# Side-chain replacements in a minibinder against a helix-turn-helix protein

The target is a helix-turn-helix DNA binding domain protein, or possibly one domain of it. Its site is mostly helical, with nonpolar and aromatic side chains lying among several arginines. All structures and outcomes here are computed predictions, and none has been tested experimentally.

Target sequence: MSDPTTIMGTVTPAELLAFEARHPKHTPAKTHAIRHQLRISEVRYYTLLHRAAQSAEGIEADPVTARMVRERMAKRARERSTRAAA

Starting binder, 91 residues: MAALSRAELERLLFEALKILRSYPPDELEDIAFALYEFMVANAASMSPAAQEFMEDVADELYERHFRGEDGDEDENEEIVYRAVRRYARAQ

The site includes target E42, V43, R44, Y46, T47, H50, R51, R76, R80 and R83 in helices, and H26 and S41 in loops. The binder faces it mainly with helices 2 and 3. Each round makes replacements in the reference, the best binder so far, and is compared with it.

## The end of helix 3

Round 1 makes F66L in helix 3, where the phenylalanine rests against target H26 and Y46. The replacement is predicted to strengthen binding greatly, and it enters the reference. Leucine keeps both partners and adds target E42, while binder F33 and D59 gain contact with target V43. The smaller side chain probably lets the helices settle more closely.

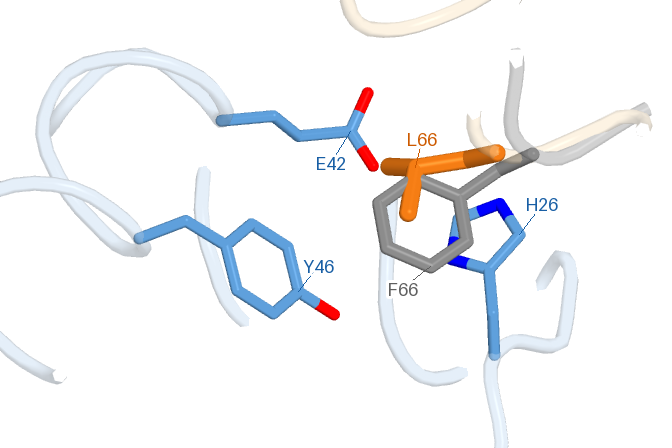
F66L with target H26, E42 and Y46; in the close-ups, the old side chain is gray, the new one orange and target residues blue. Throughout, dashed lines are the polar contacts of just the one model drawn; the text follows the consensus of the predictions, so the two can differ.

Round 2 combines E63Q and H65F in the same helix. Binder E63 lies near the like charge of target E42, and binder H65 grazes target R76. The predicted effect is positive, and both are carried forward. The neutral glutamine only brushes target R35 and E42, while the phenylalanine lies against R76. Relief of repulsion, better packing or both could be responsible.

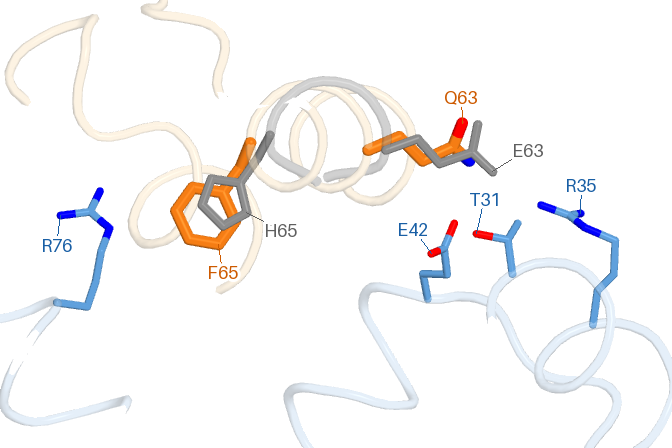
E63Q and H65F with target T31, R35, E42 and R76.

## The central helices and their flanks

Round 3 tests Y36A in helix 2. The tyrosine covers target V43, R44 and T47 and hydrogen-bonds to R44. Alanine is predicted to be damaging and is not kept. The binder shifts, A36 meets target Y46, and the salt bridges from binder D26 to target R83 and binder D30 to target R80 are lost, although D30 finds target R76. The large ring likely helps fix the binder's position.

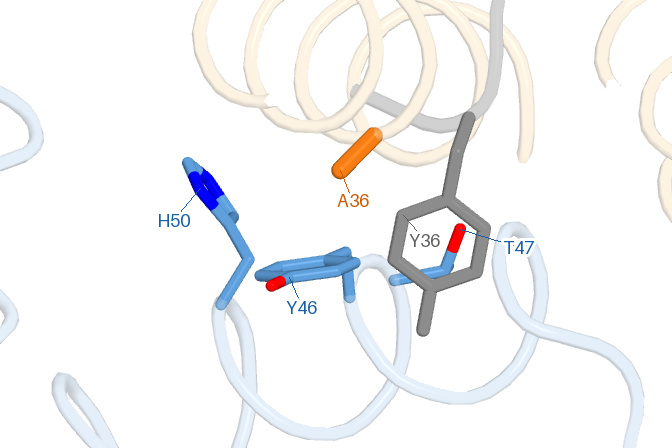
Y36A with target Y46, T47 and H50, the old binder laid onto the new pose.

Round 4 pairs Y36F, at that same tyrosine, with F65I, at the ring that meets target R76. The pair is predicted to weaken binding severely and is dropped. The binder cannot be placed reliably, so its contacts cannot be read. Losing the hydroxyl at 36 or the ring at 65 could each matter.

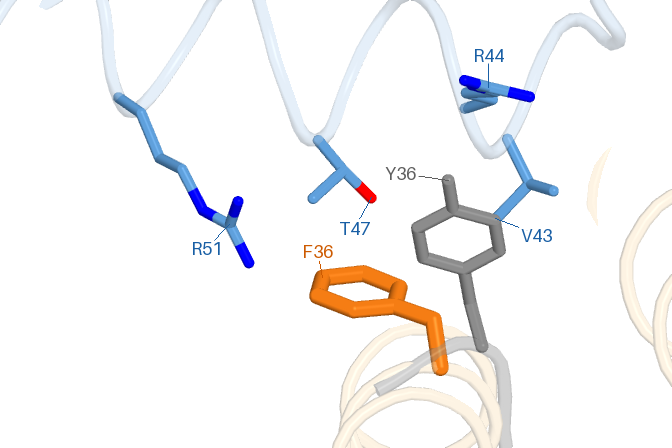
Y36F with target V43, R44, T47 and R51, the variant laid onto the earlier design's pose.

In round 5, D30L replaces a helix 2 aspartate that lies against target R80 and forms a salt bridge with it, and F65M replaces the ring beside target R76. The predicted effect is negative, so the reference stands. Leucine makes no lasting contact, methionine only skims R76, and binder D26 loses its bridge to target R83. Both replacements loosen contact with arginines, and their shares cannot be separated.

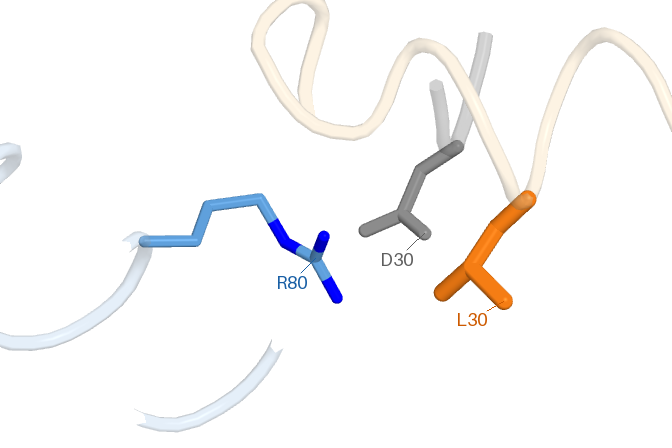
D30L with target R80.

Round 6 makes D59S in helix 3. The aspartate bridges to target R35, touches S41 and V43, and hydrogen-bonds to the backbone of E42 and V43, despite the nearby charge of E42. Serine is predicted to weaken binding and is discarded. It makes only glancing contact with those last three residues. A carboxylate suits the exposed backbone NH groups at the start of a helix, and serine is probably too short to substitute.

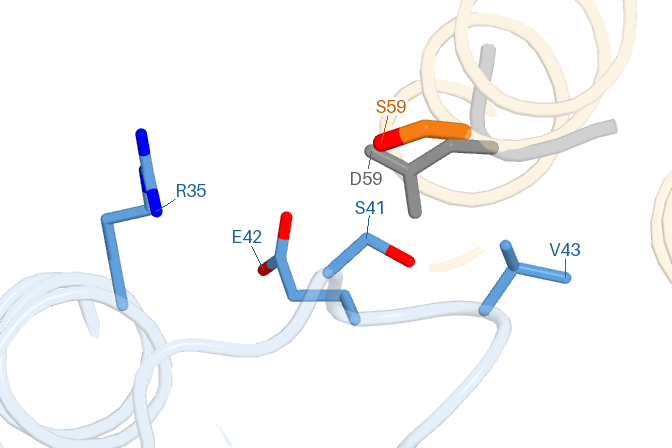
D59S with target R35, S41, E42 and V43.

Round 7 joins Y36F, at the tyrosine bonded to target R44, with L66Q, at the leucine touching target H26, E42 and Y46. Together they are predicted to be damaging, and neither is kept. Binder F36 preserves the ring's packing but lacks the hydrogen bond. Binder Q66 hydrogen-bonds to target H26 and E42 but leaves Y46. The new polar bonds apparently do not repay these losses.

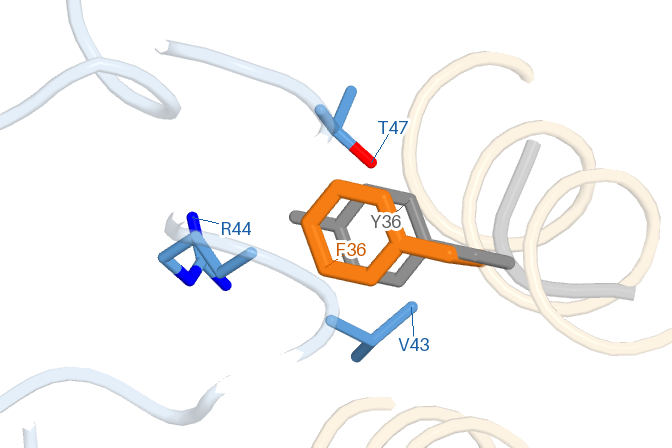
Y36F with target V43, R44 and T47.

## Helix 2 beside target R51

Round 8 tests E37Q, at a glutamate that forms a salt bridge with target R51. The replacement is predicted to be tolerated, with no clear gain, so E37 stays. Glutamine has no persistent target contact. This bridge seems to contribute little, perhaps because water competes for both charges.

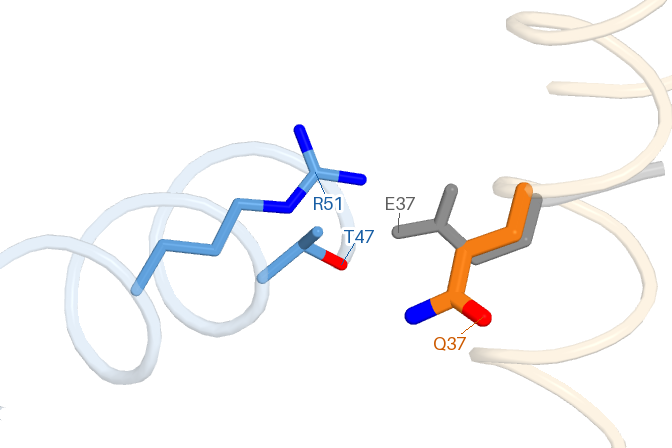
E37Q with target T47 and R51.

Round 9 makes V40E, about one helical turn further on, where the valine has no regular partner on the target. Glutamate is predicted to be advantageous and joins the reference. It forms another salt bridge to target R51. Its length and charge likely turn an idle position into a useful one.

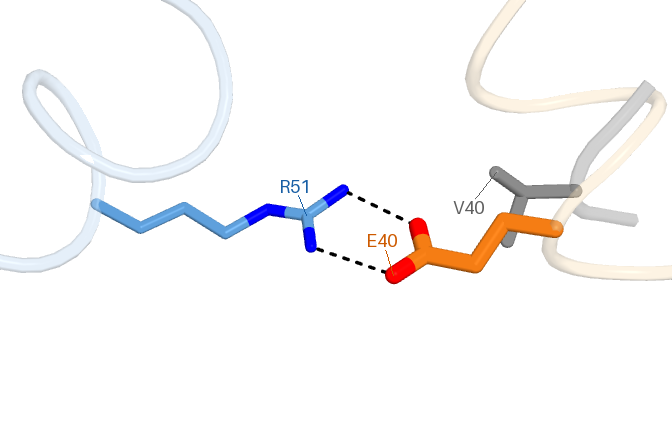
V40E with target R51.

## Helices 3 and 4

Round 10 combines E55D and Y62V in helix 3. Binder E55 touches and hydrogen-bonds to target S41 and bridges to R44, while binder Y62 lies against target V43 and Y46. The predicted effect is strongly negative, and the pair is dropped. No dependable binding arrangement emerges. Both side chains become shorter, which could cost polar reach at 55 and nonpolar coverage at 62.

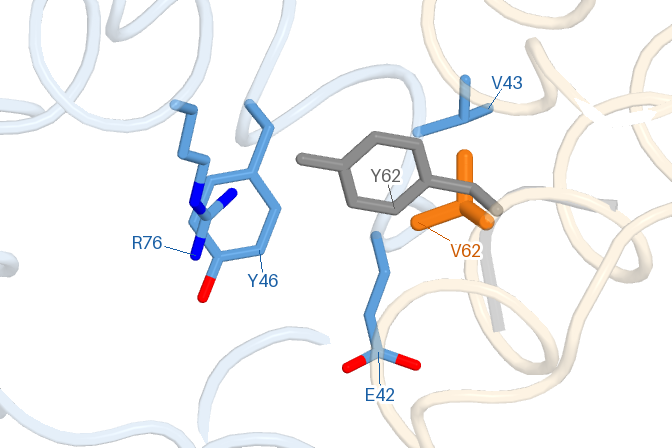
Y62V with target E42, V43, Y46 and R76, the variant laid onto the earlier design's pose.

Round 11 again makes E55D at the glutamate serving target S41 and R44, now with L66F at the leucine beside target H26, E42 and Y46. Binding is predicted to weaken sharply, leaving the reference unchanged. Aspartate keeps the hydrogen bond to S41 but loses R44. Phenylalanine meets target H26 and T27, giving up E42 and Y46. Round 1 suggests that the ring accounts for at least part of the loss.

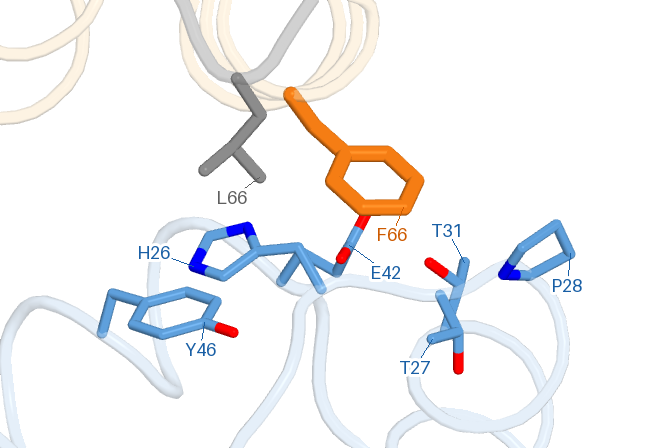
L66F with target H26, T27, P28, T31, E42 and Y46.

Round 12 makes E75A in helix 4, where the glutamate has no sustained target contact. The predicted effect is neutral, and the replacement is not adopted. Alanine also stays clear of the target, consistent with a position outside the interface.

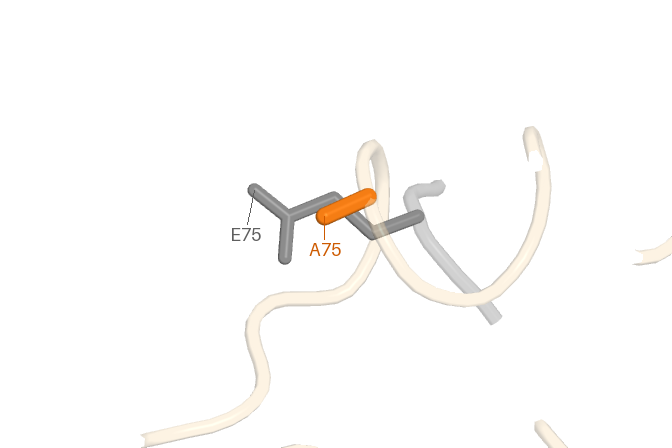
E75A, with no target residue close enough to be drawn.

## The edge facing target R76, R80 and R83

Round 13 tests E29H in helix 2, where the glutamate bridges to target R76 and R80. Histidine is predicted to be damaging and is set aside. It touches R76 but forms neither bridge. A mostly neutral ring is probably a poor substitute for an acid between two positive charges.

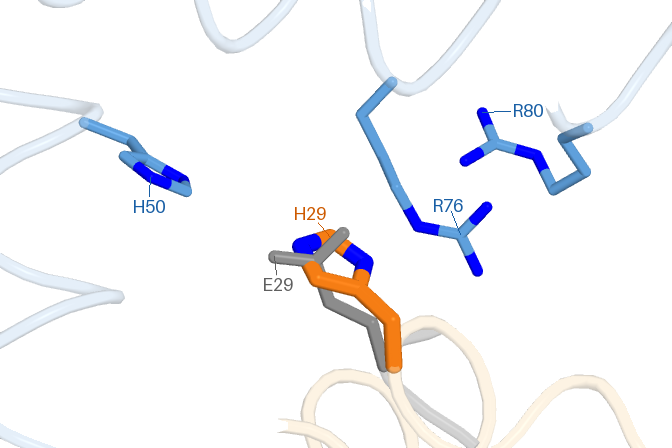
E29H with target H50, R76 and R80.

Round 14 pairs D26E, at a binder loop residue now without a steady partner, with E29D, at the glutamate bridging target R76 and R80. The pair is predicted to strengthen binding and becomes part of the reference. Binder E26 reaches target R83, binder D29 keeps both bridges, and binder D70 gains a bridge to R83. Adjusting the lengths of the acids may improve their fit to the arginines, though neither replacement is tested alone.

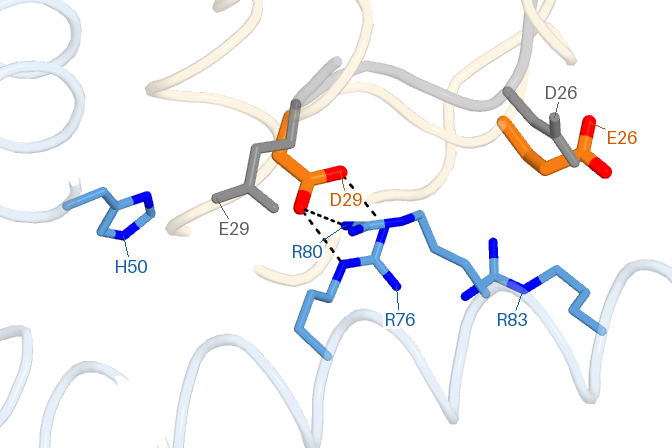
E29D and D26E with target H50, R76, R80 and R83.

Round 15 makes E26N and F65T, at residues resting against target R83 and R76, respectively. The combination is predicted to be highly damaging and is not retained. Asparagine scarcely reaches R83, threonine has no stable contact, and binder E27 loses its bridge to R76. Smaller side chains and one less negative charge plausibly loosen this whole edge.

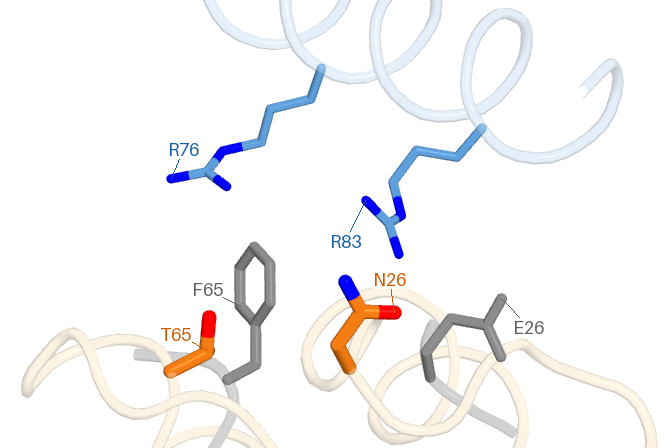
E26N and F65T with target R76 and R83.

## Helix 3 beside target S41 and V43

Round 16 tests D59Q. The aspartate touches target S41 and V43 and bonds to the backbone of E42 and V43, close to the charge of E42. The predicted effect is negative, and D59 stays. Glutamine keeps the backbone bonds and adds a hydrogen bond to E42, but it loses packing with V43, and binder L66 loses target Y46. Taken with round 6, this suggests that aspartate's size and charge matter more than avoiding the repulsion.

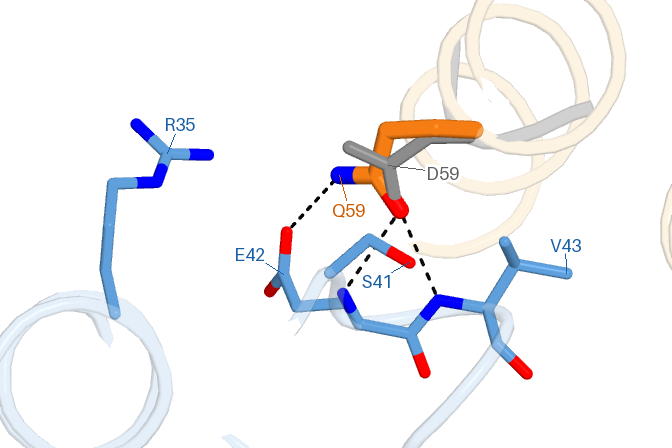
D59Q with target R35, S41, E42 and V43.

Round 17 combines A44H, in a binder loop with no regular target contact, and A58F, at a helix 3 alanine touching target V43. These are predicted to weaken binding markedly and are dropped. Histidine finds no partner, and phenylalanine still meets V43. Elsewhere, binder E27 loses its bridges to target R76 and R83, and binder F33 loses target T47. The bulky ring may wedge the surfaces apart, although an effect of the histidine cannot be excluded.

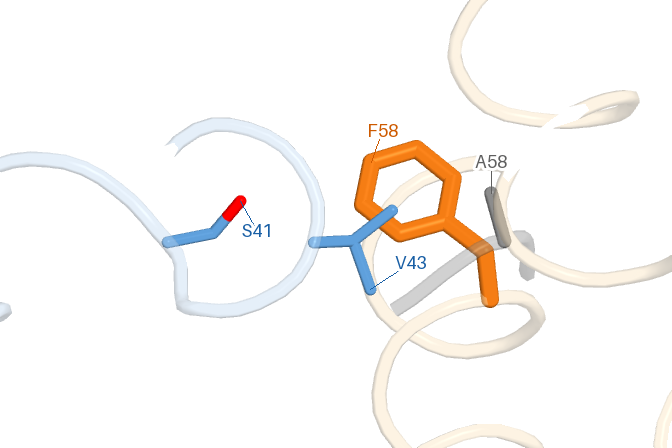
A58F with target S41 and V43.

Round 18 makes E55F alone, at the glutamate bonded to target S41 and R44. A large negative effect is predicted, so the reference is retained. The ring touches S41 and V43 but makes neither polar bond. Binder A58 loses target V43, and binder E26 and E27 lose interactions with target R83. Since aspartate also fails to bridge to R44, this position appears to need both length and charge.

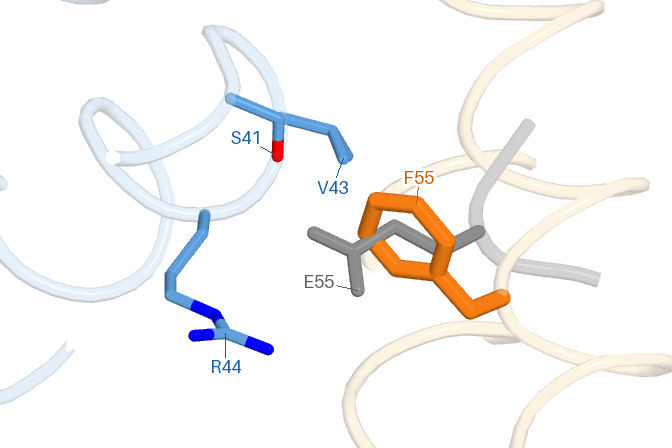
E55F with target S41, V43 and R44.

## The overall interface

The best design comes from round 14 and carries D26E, E29D, V40E, E63Q, H65F and F66L. It is predicted to bind much more strongly than the starting binder, and its interface is modelled with confidence.

Final sequence: MAALSRAELERLLFEALKILRSYPPEELDDIAFALYEFMEANAASMSPAAQEFMEDVADELYQRFLRGEDGDEDENEEIVYRAVRRYARAQ

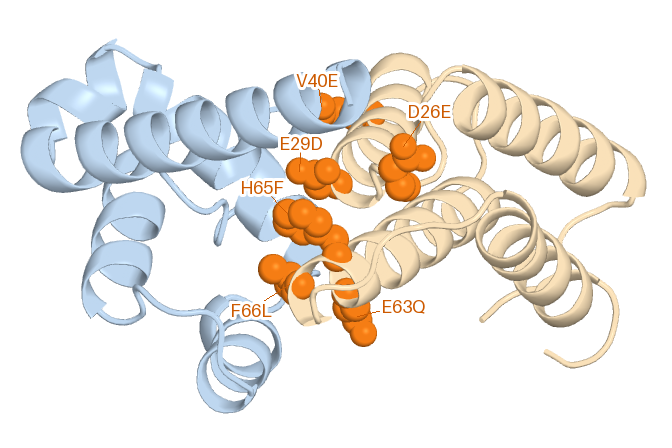
The whole final complex, with the target pale blue, the binder pale orange and side chains that differ from the start as orange spheres.

## What the predictions favor

At the center, the predictions favor aromatic binder residues over target V43, Y46 and T47. Binder F33, Y36 and Y62 supply these, although only Y36 is replaced alone and F33 is untested. Beside them, the preferred residues are leucine at binder position 66 and, less certainly, a small alanine at 58.

Near target S41 to R44, the favored binder has a long acid at 55 and a short one at 59, placed to bond with the target backbone. The target's arginines call for further acids: binder E40 for R51, and binder E26, E27, D29, D30 and D70 for R76, R80 and R83. Phenylalanine at binder position 65 and neutral glutamine at 63 are favored as a pair. The charges of binder E37 and E75 appear dispensable.

The predictions argue against shrinking binder Y36, placing phenylalanine at 55 or 66, removing the charge at 29, and exchanging D59 for serine or glutamine. Added bulk or extra hydrogen bonds are not expected to help when they cost existing contacts elsewhere in the interface.